# Nanobody substitutions against Eubacteriaceae thioredoxin

Target, thioredoxin from Eubacteriaceae: MKQFRDISDIKEAICQDNFFILVFSSSNCNVCISVKENIQHLLNKYPYLNFYQVPIDELPAASGDFLVFTVPTVALFHQGKEVYRASRFIPFKELEDKILFYNENL

Starting nanobody, numbered sequentially along the chain: QVQLQESGGGLVQAGGSLRLSCAASGNISIDTNMGWYRQAPGKEREFVAAILVDGSTYYADSVKGRFTISRDNAKNTVYLQMNSLKPEDTAVYYCASDNPQYWGQGTQVTVSS

Predicted structure:
Amino acid sequence: MKQFRDISDIKEAICQDNFFILVFSSSNCNVCISVKENIQHLLNKYPYLNFYQVPIDELPAASGDFLVFTVPTVALFHQGKEVYRASRFIPFKELEDKILFYNENL
Amino acid sequence: QVQLQESGGGLVQAGGSLRLSCAASGNISIDTNMGWYRQAPGKEREFVAAILVDGSTYYADSVKGRFTISRDNAKNTVYLQMNSLKPEDTAVYYCASDNPQYWGQGTQVTVSS
Repeated sequence: MKQFRDISDIKEAICQDNFFILVFSSSNCNVCISVKENIQHLLNKYPYLNFYQVPIDELPAASGDFLVFTVPTVALFHQGKEVYRASRFIPFKELEDKILFYNENL
Repeated sequence: QVQLQESGGGLVQAGGSLRLSCAASGNISIDTNMGWYRQAPGKEREFVAAILVDGSTYYADSVKGRFTISRDNAKNTVYLQMNSLKPEDTAVYYCASDNPQYWGQGTQVTVSS
């Protein structure tokens, strides 16, 4: 399971990976489990899309560095830039539309 | 250029109250998720409170029941009401928005024992 436990590792991944999702979560968040499962389904459809999770309860400094006010928060990155974000209730249709748009512009 | 400006900090005795304000200026609307962070000397910046677009509020465990975040869209301002202040609340308090992502310059809160 790919989890970040150091902010420098997150920032390194942002610089090295061209297309990925960060999911900010916590251990006591049942909705976060459902969101991760839905994102894993999306990964099966988009072979260049990577998925990483950031446990905010274990890495609280990431809240400030990425302005994560609540969990779950989903952020899509393309070529080092955050291009989509949603919190709490994730509109997966909208997320997939963004994935499709940026997948065609790799 | 200053996009978010905090005010209302100062020196207060333990048990006292302060209200912080965060005024958005320029082209920023606070019709986005807004939050407060704080940083004490020698510590990392930590989350304090947030208010989402839908009005939902979230608080760090250390401030629940003592602090209240609120928003006045007509004044383009977010507030943090801080009651029952403790010396541990001493910090620079920062206002932030998440979309677009901006930070204020910070306001000092000092709680004397």

All structures and binding changes were computed from modelled interfaces, not measured.

## A50V and L52E

The predicted verdict on A50V with L52E was much weaker binding than the starting design, which served as the reference. In the binder's CDR2, Ala50 had rested against target Phe69, while Leu52 grazed Phe69, Thr70 and Arg88. The candidate had no reliable pose, and neither substitution could be blamed alone.

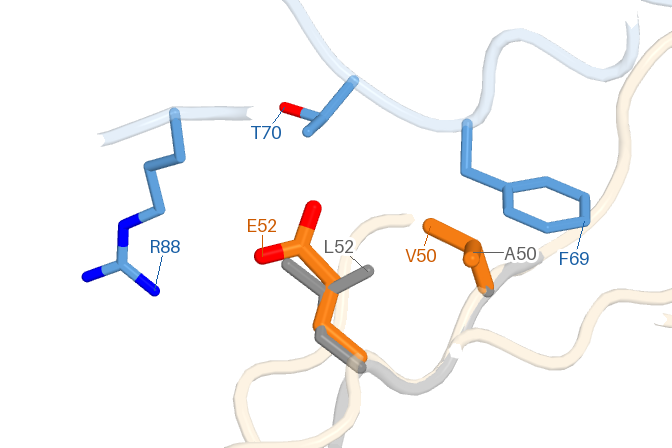
A50V and L52E on the reference pose, with old side chains gray, new ones orange and target Phe69, Thr70 and Arg88 blue. These views use one predicted model apiece and draw its polar contacts as dashes; the description keeps to bonds found in a majority of the models.

## A96R

The predicted affinity conferred by A96R trailed far behind the reference. Ala96 in CDR3 had only brushed target Leu67 and Phe69. No dependable complex emerged, perhaps because a long, charged arginine fitted poorly beside those hydrophobic residues.

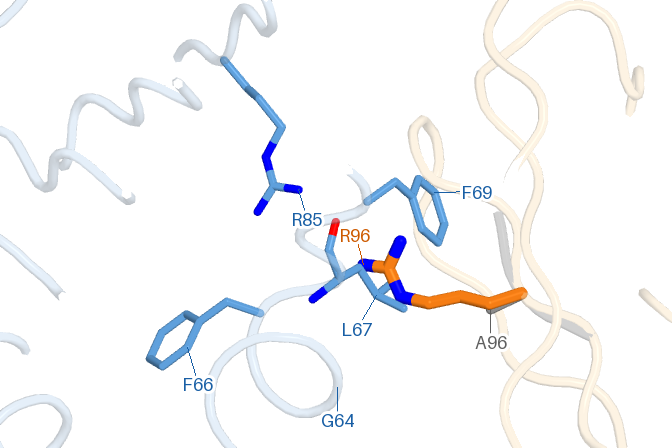
A96R overlaid near target Phe66, Leu67, Phe69 and Arg85.

## D98G

Introduced into the binder, D98G severely compromised modelled affinity. Asp98 in CDR3 had lain against target Phe69. Glycine removed that side chain and may have loosened the loop, although the candidate's placement was too uncertain to tell.

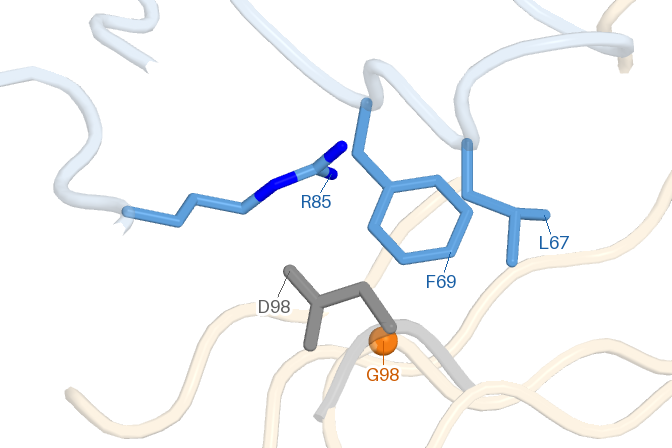
D98G overlaid near target Leu67, Phe69 and Arg85.

## D98S

D98S was predicted to make the nanobody bind far worse. No trustworthy pose remained, suggesting that a small polar group could not replace aspartate's shape or charge beside target Phe69.

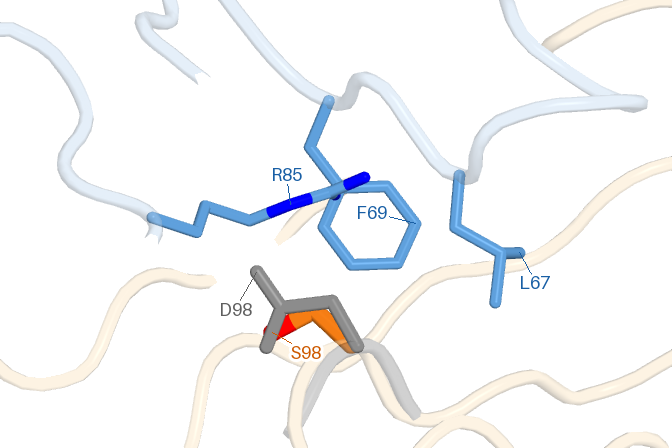
D98S overlaid beside target Leu67, Phe69 and Arg85.

## N33A

Set against the reference, the N33A candidate came out far behind in computed affinity. Asn33 in CDR1 had pressed against target Phe69. Alanine left no convincing complex, possibly because it was too short to maintain that contact.

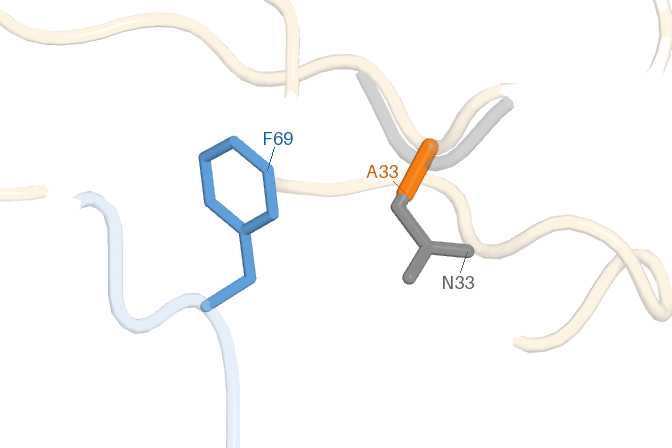
N33A overlaid beside target Phe69.

## D54S

For D54S, the verdict was sharply worsened predicted binding. Asp54 in CDR2 had formed a salt bridge with target Arg88. Neutral serine cannot supply that pairing, which may explain why the candidate could not be placed reliably.

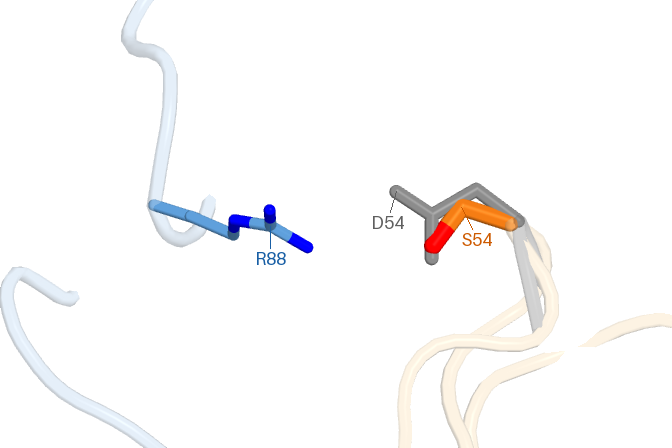
D54S overlaid beside target Arg88.

## N33M

The modelled affinity conferred by N33M fell far short of the reference, with no credible pose. Methionine often suits aromatic neighbours, but here a longer, more hydrophobic side chain apparently could not replace the binder's Asn33 against target Phe69.

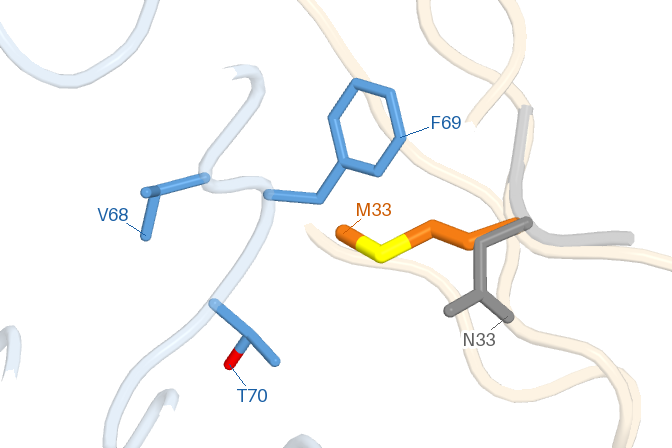
N33M overlaid near target Val68, Phe69 and Thr70.

## L52S

Introducing L52S greatly reduced expected affinity and left the binding mode unresolved. The binder's Leu52 had only skimmed target Phe69, Thr70 and Arg88, so its bulk may have mattered more than those light contacts implied.

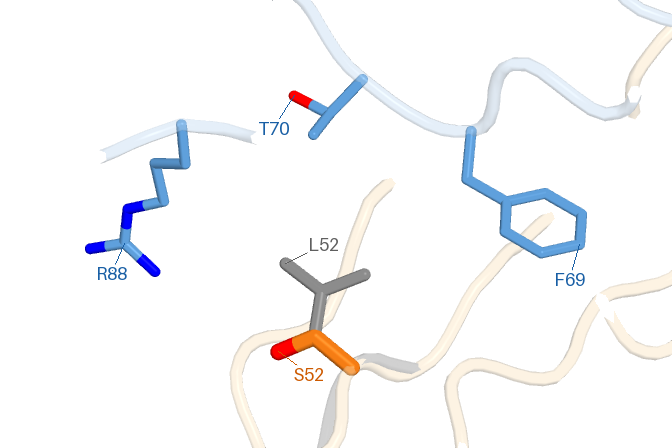
L52S overlaid near target Phe69, Thr70 and Arg88.

## L52I

L52I made the nanobody bind far worse in the prediction, again without a dependable pose. Isoleucine retained leucine's size and hydrophobicity but branched closer to the backbone, suggesting that shape mattered at this CDR2 position.

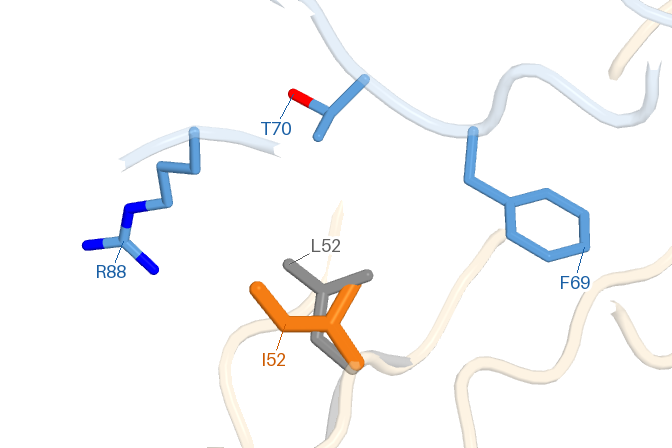
L52I overlaid beside target Phe69, Thr70 and Arg88.

## S56D and Y58N

The candidate carrying S56D and Y58N came out ahead in predicted affinity against the reference, still the starting design. In CDR2, Ser56 had hydrogen-bonded to target Arg88, whereas Asp56 packed against it and formed a salt bridge. Tyr58 had contacted target Thr70 and hydrogen-bonded to Arg88, whereas Asn58 hydrogen-bonded to the Phe69 backbone. The binder's Leu52 also settled against Thr70 and Arg88.

A second carboxylate at the arginine and a backbone hydrogen bond were both plausible gains, but neither substitution was tested alone. Both were carried forward in the new reference.

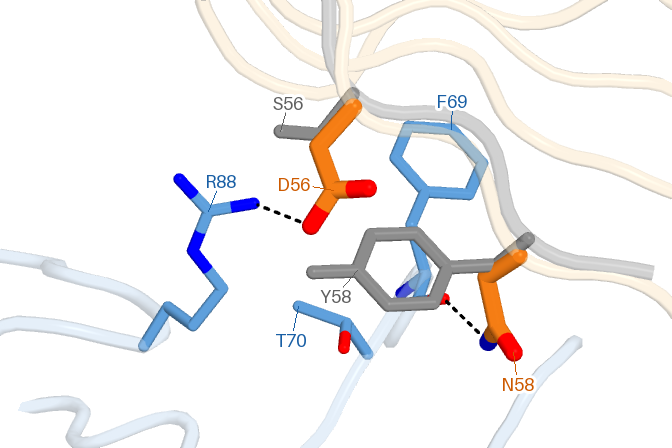
S56D and Y58N with target Phe69, Thr70 and Arg88.

## L52F

The verdict on L52F was improved predicted binding. The binder's Phe52 kept leucine's contacts with target Thr70 and Arg88 and added Phe69, probably because its broad ring spanned more of that loop surface. Binder Asp56 lost its packing against Arg88 but retained the salt bridge. This candidate became the reference.

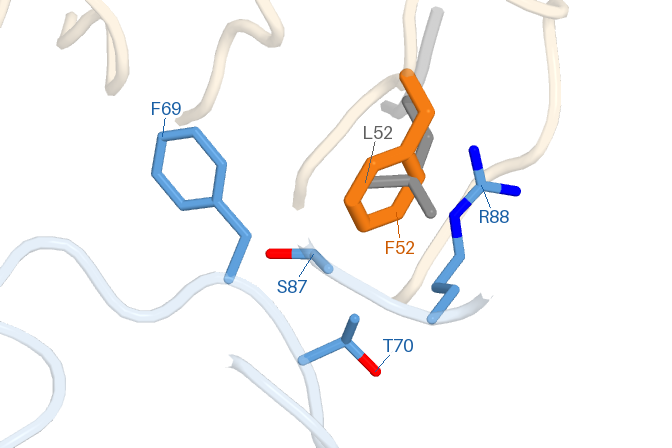
L52F with target Phe69, Thr70, Ser87 and Arg88.

## S97I and D98W

The computed affinity conferred by S97I with D98W lagged far behind the reference. In CDR3, Ser97 had lightly touched target Leu67 and Phe69, and Asp98 had packed against Phe69. Added bulk may have crowded this patch, but there was no reliable pose, and the two effects could not be separated.

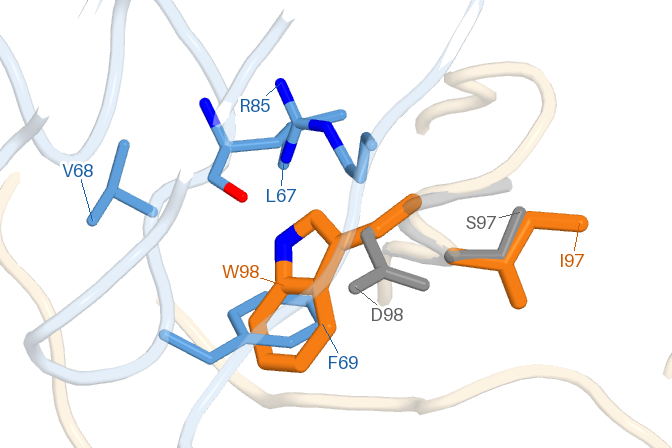
S97I and D98W overlaid near target Leu67, Val68, Phe69 and Arg85.

## G35T and F52S

Introduced together, G35T and F52S badly compromised predicted affinity, leaving no convincing complex. Serine removed the binder's ring that had covered target Phe69, Thr70 and Arg88, while threonine added bulk where CDR1 Gly35 had grazed Phe69. The earlier L52S result made serine a likely contributor, though the effect of G35T remained unknown.

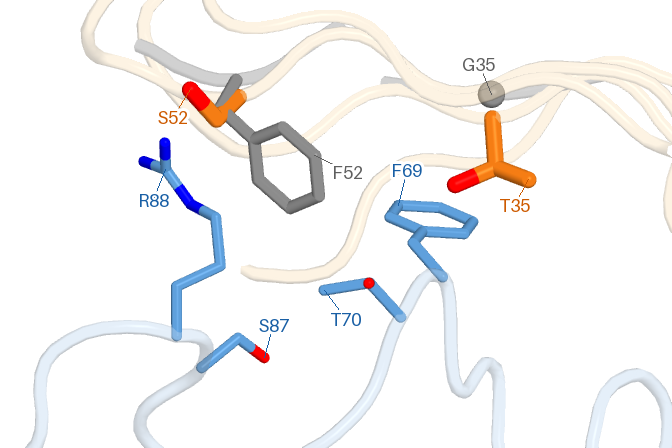
G35T and F52S overlaid near target Phe69, Thr70 and Arg88.

## D98R

D98R was predicted to make binding far weaker, and its pose was uncertain. Arginine reversed the charge and lengthened the binder side chain beside target Phe69. Together with the glycine and serine results, this suggested a specific preference for aspartate that packing alone did not explain.

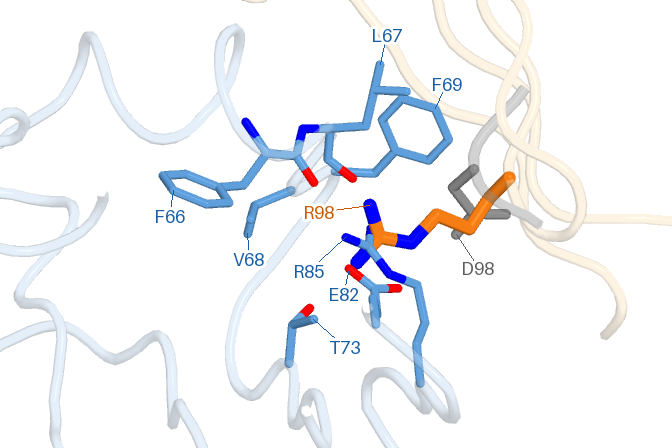
D98R overlaid near target Leu67, Phe69, Glu82 and Arg85.

## N33I

Against the reference, the N33I candidate came out far behind in modelled affinity. The binder's Ile33 still met target Phe69, as asparagine had, but Phe52 lost its contact with that ring. Alanine, methionine and isoleucine all lacked asparagine's amide, so its shape or polarity may have helped organize this site.

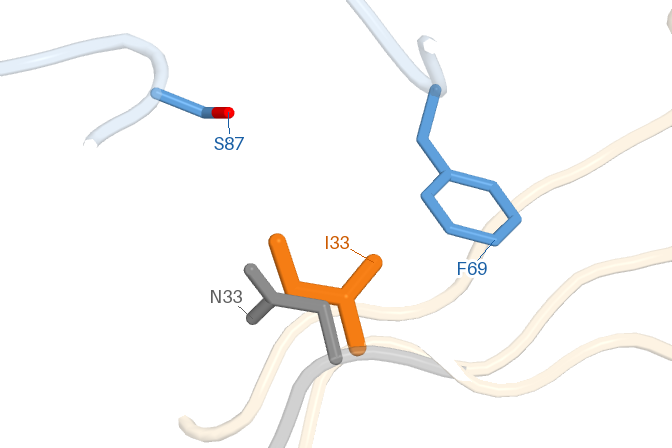
N33I with target Phe69 and Ser87.

## Q101E

For Q101E, the predicted verdict was worsened binding. Gln101 in CDR3 had leaned on target Leu67 and hydrogen-bonded to Glu82. Glutamate kept the packing but lost the bond, consistent with replacing an amide donor by a negative charge next to another carboxylate.

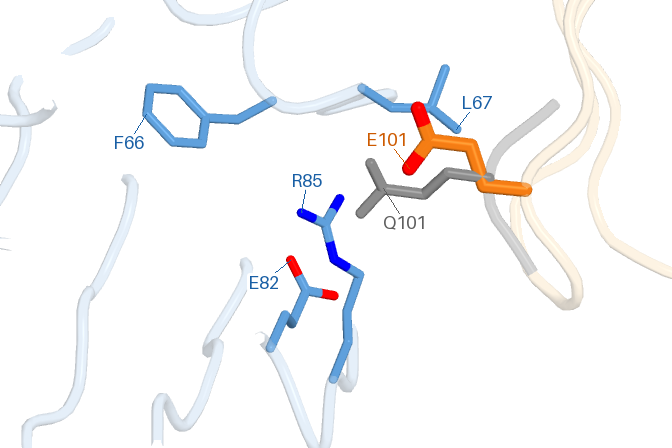
Q101E with target Phe66, Leu67, Glu82 and Arg85.

## D31I

The predicted affinity conferred by D31I exceeded that of the reference. Neither Asp31 nor Ile31 in CDR1 made a persistent contact with the target, so the contacts did not explain the gain. The substitution was kept in the new reference.

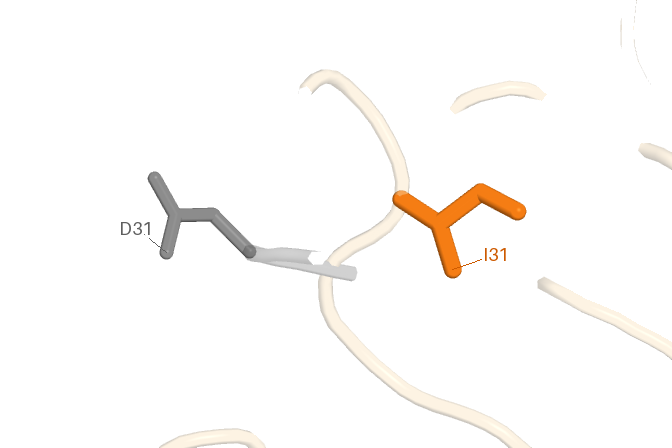
D31I with the old binder laid onto the new pose and no target residue close enough to draw.

## F52T

Introduced into the binder, F52T cut expected affinity sharply and gave no trustworthy pose. Small, branched threonine presumably could not reproduce the ring's reach across target Phe69, Thr70 and Arg88. The binder retained Phe52.

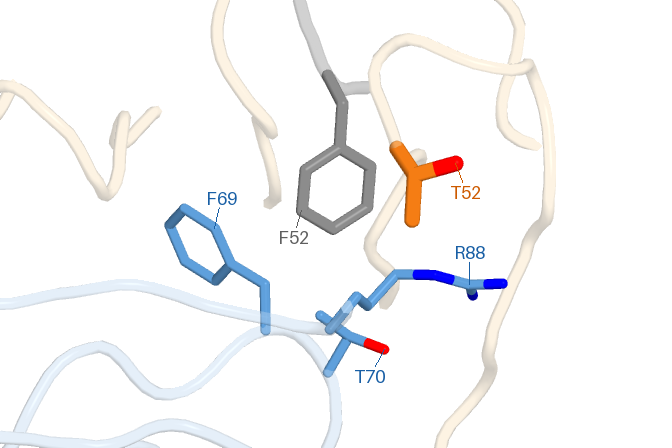
F52T with target Phe69, Thr70 and Arg88.

## D31I, L52F, S56D and Y58N together

The best design carried these four substitutions: QVQLQESGGGLVQAGGSLRLSCAASGNISIITNMGWYRQAPGKEREFVAAIFVDGDTNYADSVKGRFTISRDNAKNTVYLQMNSLKPEDTAVYYCASDNPQYWGQGTQVTVSS

It was predicted to bind far better than the starting design, with a confidently modelled interface.

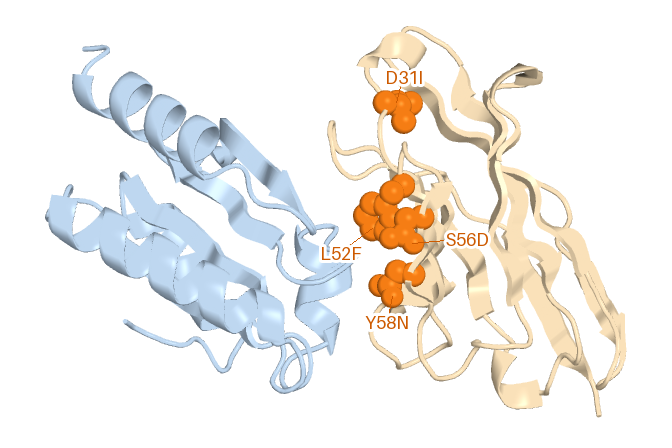
The final complex, with the target pale blue, the binder pale orange and the D31I, L52F, S56D and Y58N side chains as orange spheres.

The predictions favored a close fit around target Phe69, supplied by binder Asn33, Tyr37, Phe47, Ala50, Phe52 and Asp98, with the Asn58 amide bonding to its backbone. Framework Tyr37 also hydrogen-bonded to target Ser63 and the Val68 backbone, and joined Gln101 and Trp103 against target Leu67. Framework Glu44 rested on target Ala61. These framework positions were never varied, so their tolerance remained unknown.

In the binder's loops, the predictions favored acidic side chains at 54 and 56 for target Arg88, an aromatic ring at 52 and a hydrogen-bond donor at 101 for target Glu82. They also favored keeping Asn33, Ala96 and Asp98, and placing isoleucine at 31 for reasons the contacts left open. They argued against small or beta-branched residues at 52, nonpolar replacements at 33, loss of the charge at 54, arginine at 96 or 98, and an acid at 101.